Side-chain edits in a minibinder directed at an Mth938 domain-containing protein

The target was an Mth938 domain-containing protein, or possibly one domain of it, with this sequence: MASPKIASLSWGQMKVQGSTLTYKDCKVWPGGSRAWDWRETGTEHSPGVQPADVKEVAEKGVQTLVIGRGMSEALKVPPSTVEYLEKQGIDVRVLQTEQAVKEYNALVAQGVRVGGVFHSTC

The starting design was a helical minibinder of 64 residues: LEQLMALLAMLTPEQRREFYEEFPHFRKYIRFKRRENGEDADGELTEAEYEELYLFVKNEYFGN

This is the structural model for those sequences.
Amino acid sequence: MASPKIASLSWGQMKVQGSTLTYKDCKVWPGGSRAWDWRETGTEHSPGVQPADVKEVAEKGVQTLVIGRGMSEALKVPPSTVEYLEKQGIDVRVLQTEQAVKEYNALVAQGVRVGGVFHSTC
Amino acid sequence: LEQLMALLAMLTPEQRREFYEEFPHFRKYIRFKRRENGEDADGELTEAEYEELYLFVKNEYFGN
Repeated sequence: MASPKIASLSWGQMKVQGSTLTYKDCKVWPGGSRAWDWRETGTEHSPGVQPADVKEVAEKGVQTLVIGRGMSEALKVPPSTVEYLEKQGIDVRVLQTEQAVKEYNALVAQGVRVGGVFHSTC
Repeated sequence: LEQLMALLAMLTPEQRREFYEEFPHFRKYIRFKRRENGEDADGELTEAEYEELYLFVKNEYFGN
């Protein structure tokens, strides 16, 4: 299954190919997307993105996982989360969310099995 | 600007406090975006930038 393209990004609003929803925070993987609900994992801007936040996407068998750490880069990504993914052989890209979307869509265009988690506010 | 101000007036005190805490981060995002486009990072928000913020507030606090 192909990774869906991120169709649009603005402050607090993301649209993903194949979804009728507008997301503030989203998870994407080959063949799907859904809202990234920080309440499920207890995530906050600090200490940041937890392994539990990326586990679902990682389990879809992605080669690369892109993390959009916020439009103003306020969302931290602890080393432990990166190490969790790298231990599974997943290449990790942590970027400001506009840059993350550009990188993610470029990987989609190359046919890479890419997933991501994106935060579209701070 | 007028549409944003009208919308902000409809927020609860708690929601308005959340907005004002977030606004500096929105400004930081705008500065970053302008610099990436080779523009002067400072100055008043444009109509388009106010529209982006307006749509965020509308969606976040009033839904669609």

The site lay mostly on target loops bearing Trp11, Met71, Ser72 and Cys122, together with a helical stretch around Glu98, and faced the binder's second and third helices. All structures and outcomes described here came from prediction, and none was measured at the bench. Each variant was made from, and compared with, the best design so far, termed the template.

1. The pair E22Q and E36D, in the second helix, was computed to be favorable and gave a new template. Binder Glu22 had rested against target Trp11, whereas Gln22 hydrogen-bonded to it and touched target Cys122. Binder Glu36 had only grazed target Gln99, while the shorter Asp36 formed a salt bridge with target Lys102. Either edit could have supplied the gain.

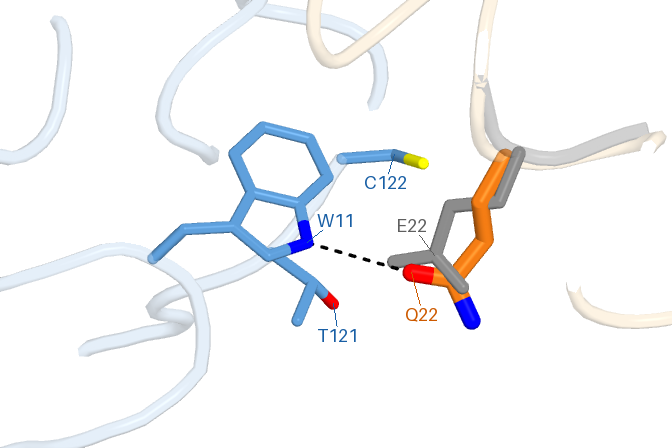
E22Q, with the old side chain in gray, the new one in orange, and target Trp11, Thr121 and Cys122 in blue. Dashes in these pictures mark polar contacts in a single prediction; the text counts only contacts that most of the models share.

2. Y29F was computed to be unfavorable. Both rings lay against target Trp11, Met71 and Glu98, so the contacts did not explain the loss. The tyrosine hydroxyl may have suited the polar surroundings of the glutamate.

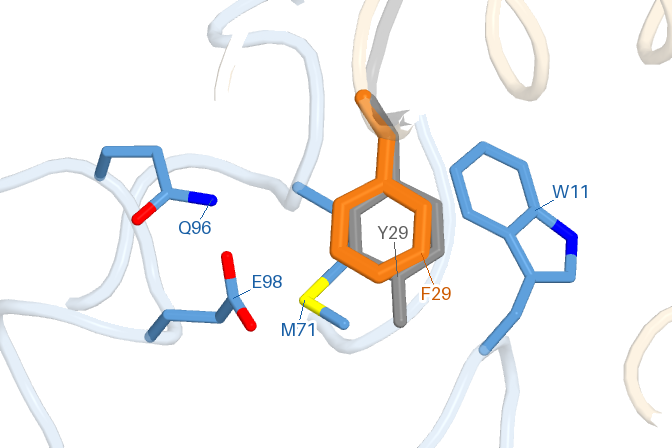
Y29F beside target Trp11, Met71, Gln96 and Glu98.

3. Combining F26P with F32W gave a strongly unfavorable prediction. Binder Phe26 had met target Trp11, and Phe32 target Gln96 and Gln99, but the variant could not be placed reliably. Proline may have distorted the second helix, although the bulkier tryptophan could also have contributed.

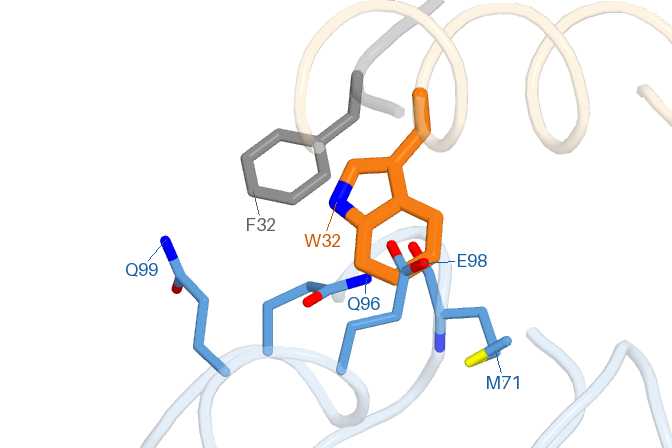
F32W, overlaid on the template's pose, near target Met71, Gln96, Glu98 and Gln99.

4. For F32R with K33L, the computed effect was unfavorable. Binder Arg32 hydrogen-bonded to target Gln96 but gave up target Gln99. Leu33 still touched target Glu98 without the lysine's salt bridge, and binder Asp36 lost its bridge to target Lys102. The missing charge pairs plausibly outweighed the new hydrogen bond.

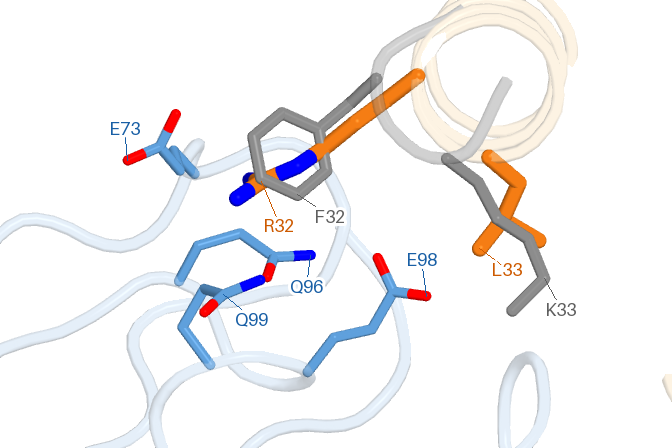
F32R and K33L with target Glu73, Gln96, Glu98 and Gln99.

5. N59R, in the third helix, was computed to be favorable and was carried forward. Binder Asn59 had scarcely reached target Gln13. The longer Arg59 lay against that residue and hydrogen-bonded to the backbone of target Trp11, suggesting that a donor with greater reach suited this position.

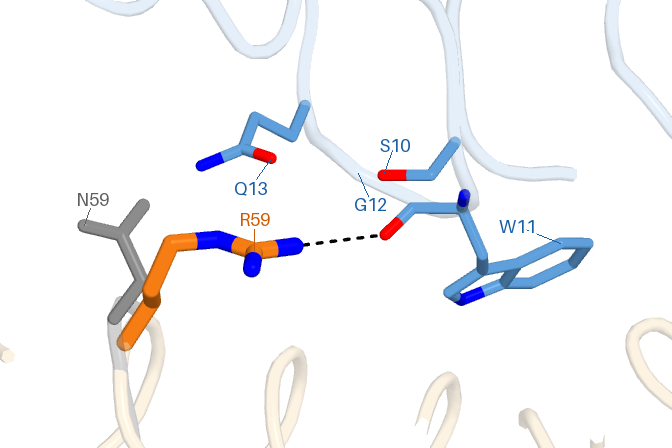
N59R alongside target Ser10, Trp11, Gly12 and Gln13.

6. H25R together with F32L was predicted to be unfavorable. Binder Arg25 stayed against target Cys122 but lacked the histidine's hydrogen bond and packing with target Ser72. Leu32 met target Glu73 in place of Gln96 and Gln99. Either change might have been responsible.

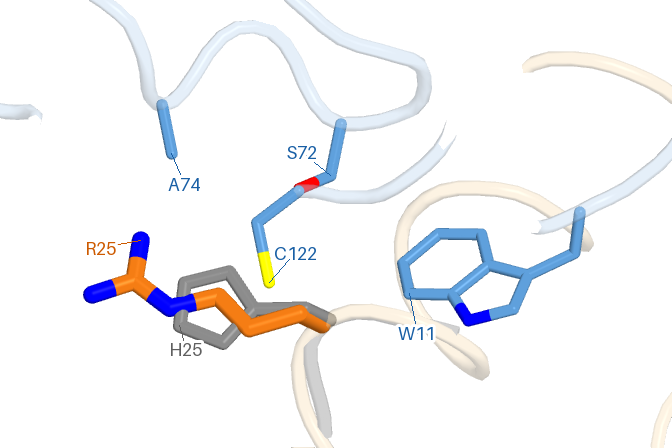
H25R near target Trp11, Ser72, Ala74 and Cys122.

7. The variant carrying Y29F and F32M was computed to be unfavorable. Binder Phe29 kept the tyrosine's neighbors, while Met32 exchanged target Gln96 and Gln99 for Glu73. Binder Asp36 also lost its bonds to target Gln99 and Lys102. Since Y29F had been unfavorable alone, the methionine's share remained uncertain.

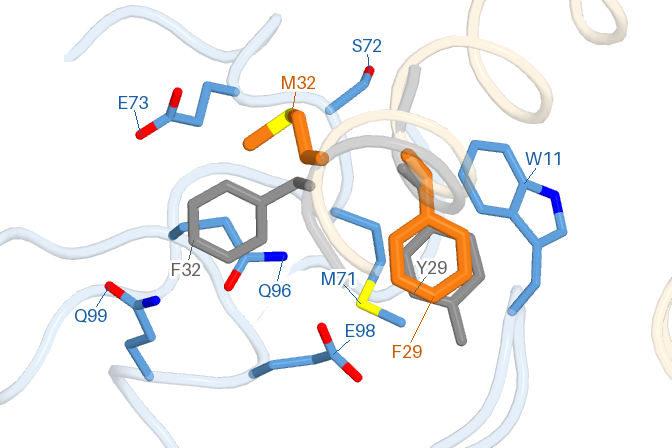
Y29F and F32M amid target Trp11, Met71, Glu73, Gln96 and Glu98.

8. Pairing M10R with Y29F produced an unfavorable computed result. Binder position 10, in the first helix, made no lasting target contact with either side chain, and Phe29 packed as the tyrosine had. Loss of the hydroxyl may have been sufficient, as in variant 2.

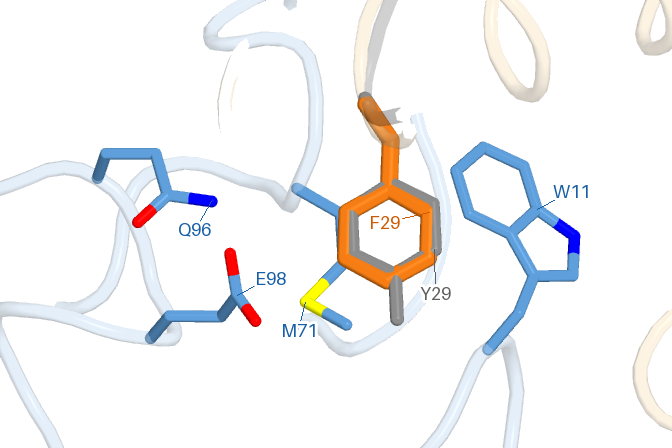
Y29F with target Trp11, Met71, Gln96 and Glu98.

9. F32V and K33R were jointly computed to be unfavorable. The small Val32 held no consistent contact with the target, and binder Arg33 only brushed target Glu98, where lysine had formed a salt bridge. The bridge from binder Asp36 to target Lys102 also disappeared. Keeping a positive charge was apparently not enough to preserve the pairing at position 33.

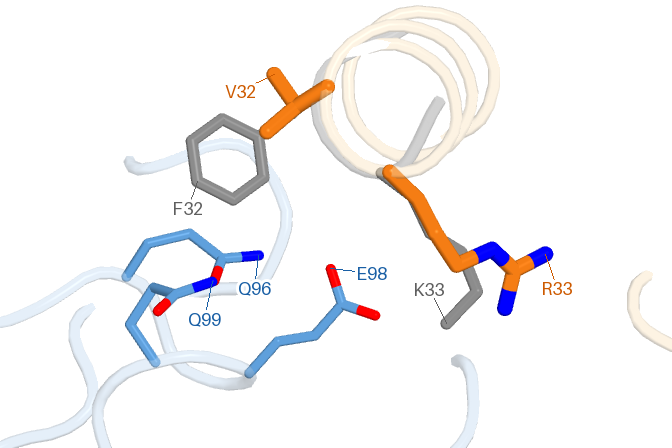
F32V and K33R facing target Gln96, Glu98 and Gln99.

10. E52K, a charge reversal in the third helix, was computed to be highly unfavorable. Binder Glu52 had lain against target Ser10 and Trp11 and hydrogen-bonded to the latter's backbone. Lys52 made no persistent contact, perhaps because its ammonium group could not accept a hydrogen bond. Elsewhere, binder Phe32 left target Gln96 and Gln99, and Asp36 lost its hydrogen bond, although binder Tyr29 gained one to target Glu98.

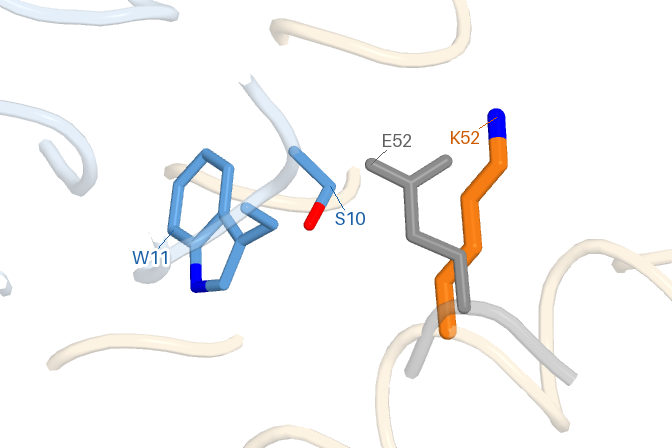
E52K next to target Ser10 and Trp11.

11. With F32M and R59N, the prediction was unfavorable. Binder Met32 again shifted to target Glu73, and Asn59 touched target Gln13 without the arginine's backbone hydrogen bond. Binder Asp36 lost its salt bridge, though Gln22 regained a hydrogen bond to target Trp11. Undoing the edit of variant 5 probably explained part of the decline.

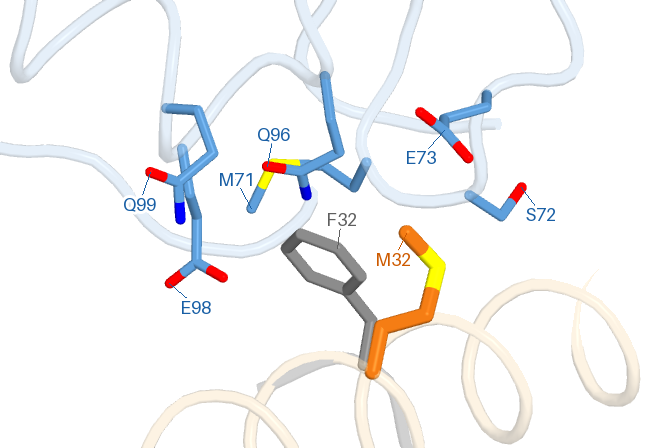
F32M among target Met71, Ser72, Glu73, Gln96 and Gln99.

12. F26D with D36S was computed to be strongly unfavorable. No dependable binding arrangement emerged, so new contacts could not be assigned. The edits replaced the binder ring beside target Trp11 with a charge and removed the carboxylate that had engaged target Gln99 and Lys102. Both were plausibly costly.

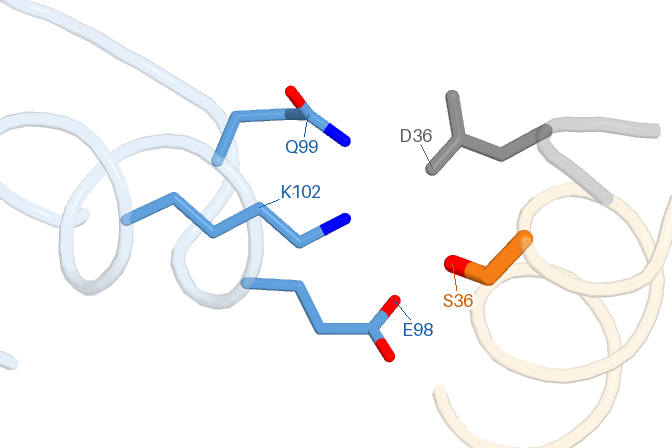
D36S, overlaid on the template's pose, near target Glu98, Gln99 and Lys102.

13. D36R and F56Y together were computed to be favorable, and both entered the template. Binder Arg36 formed a salt bridge with target Glu98 in place of the aspartate's bridge to Lys102, and both hydrogen-bonded to and lay along target Gln99. Tyr56 retained the phenylalanine's contacts with target Trp11, Gly12 and Thr121. Binder Phe32 traded target Gln99 for Ser72 and Glu73, and Gln22 recovered its hydrogen bond to target Trp11. The contacts changed more at position 36, but neither edit was tested alone.

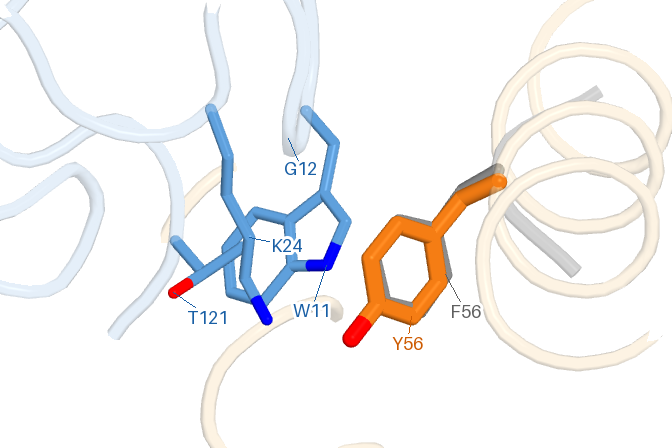
F56Y beside target Trp11, Gly12, Lys24 and Thr121.

14. Introducing K33R with Y56F was unfavorable in the computation. As in variant 9, binder Arg33 hardly reached target Glu98, while Phe56 kept the tyrosine's contacts. Binder Gln22 and Arg36 lost hydrogen bonds and Glu52 left target Ser10, although binder Tyr29 gained a hydrogen bond to target Glu98. The missing lysine salt bridge was a likely cause, without excluding a role for the hydroxyl at position 56.

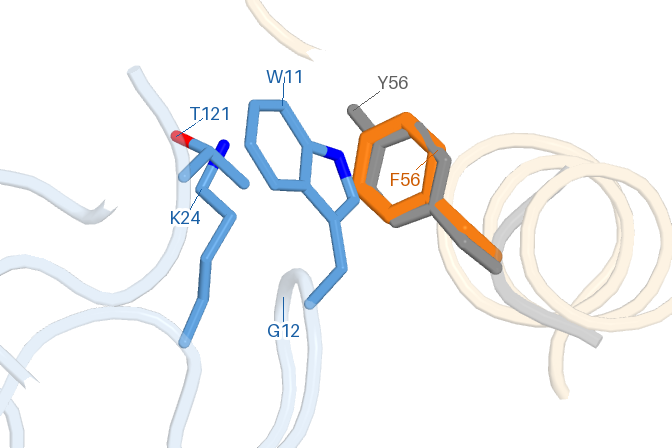
Y56F beside target Trp11, Gly12, Lys24 and Thr121.

15. For H25L with Y29I, the computed outcome was very unfavorable. Binder His25 had engaged target Ser72 and Cys122, and Tyr29 target Trp11, Met71 and Glu98, but the variant's position on the target was uncertain. Branched aliphatic side chains may have been poor substitutes for these flat, partly polar rings.

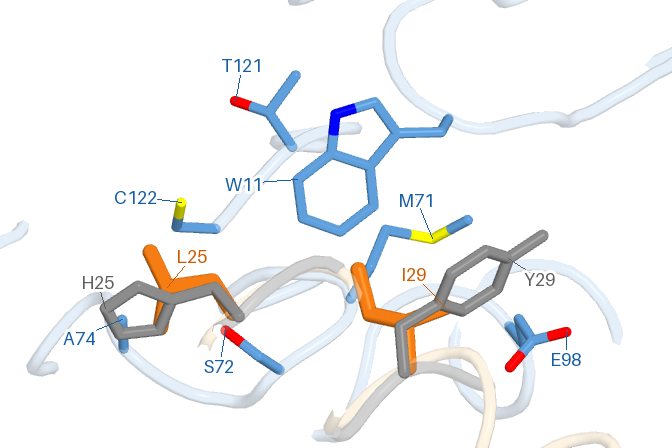
H25L and Y29I, overlaid on the template's pose, near target Trp11, Met71, Ser72, Glu98 and Cys122.

16. F26L alone was computed to be strongly unfavorable. Binder Leu26 still touched target Trp11, and Tyr29 gained a hydrogen bond to target Glu98. However, binder His25 and Phe32 both lost packing with target Ser72, and Phe32 also left target Glu73. The ring at position 26 therefore seemed to seat the second helix in a way that leucine could not.

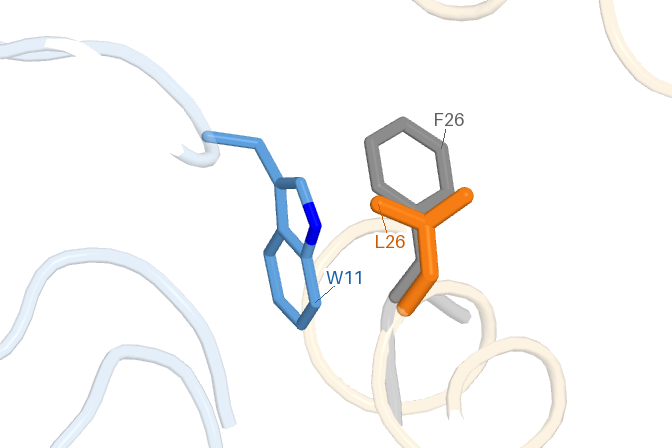
F26L against target Trp11.

The best design was variant 13, which carried E22Q, E36R (by way of aspartate), F56Y and N59R. It was computed to be far more favorable than the start, and its interface was predicted with confidence. Its sequence was: LEQLMALLAMLTPEQRREFYEQFPHFRKYIRFKRRRNGEDADGELTEAEYEELYLYVKREYFGN

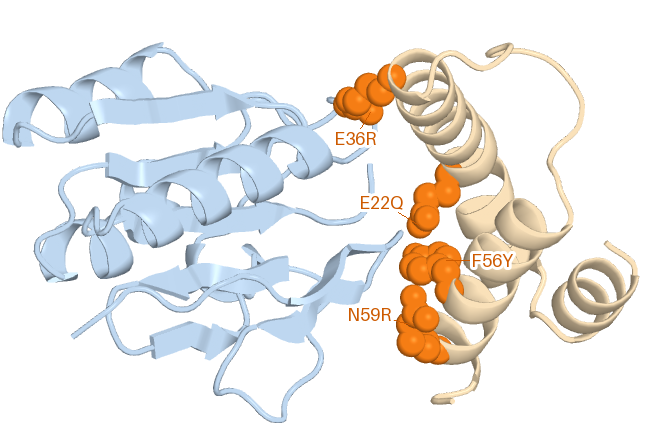
The final complex, with the target in pale blue, the binder in pale orange, and side chains differing from the start as orange spheres.

Overall, the predictions favored a binder that surrounded target Trp11 with aromatic side chains at positions 26, 29 and 56. Single edits supported phenylalanine over leucine at 26 and tyrosine over phenylalanine at 29. They also supported binder Glu52 and Arg59, both hydrogen-bonded to the backbone of that tryptophan. On the weaker evidence of paired edits, the predictions preferred binder Gln22 and Tyr56 beside target Trp11, His25 at target Ser72, Phe32 between the target's Met71 loop and Gln96, and Lys33 and Arg36 opposite target Glu98. Binder Lys28 and Glu60 contacted target Ser72 and Lys24, respectively, but were never varied.

The changes most clearly to be avoided were removal of the ring at binder position 26, charge reversal at 52, and aliphatic residues at 25 and 29 together. Every variant replacing binder Phe32 or Lys33 was also computed to be unfavorable, even when the edit preserved hydrophobicity or charge.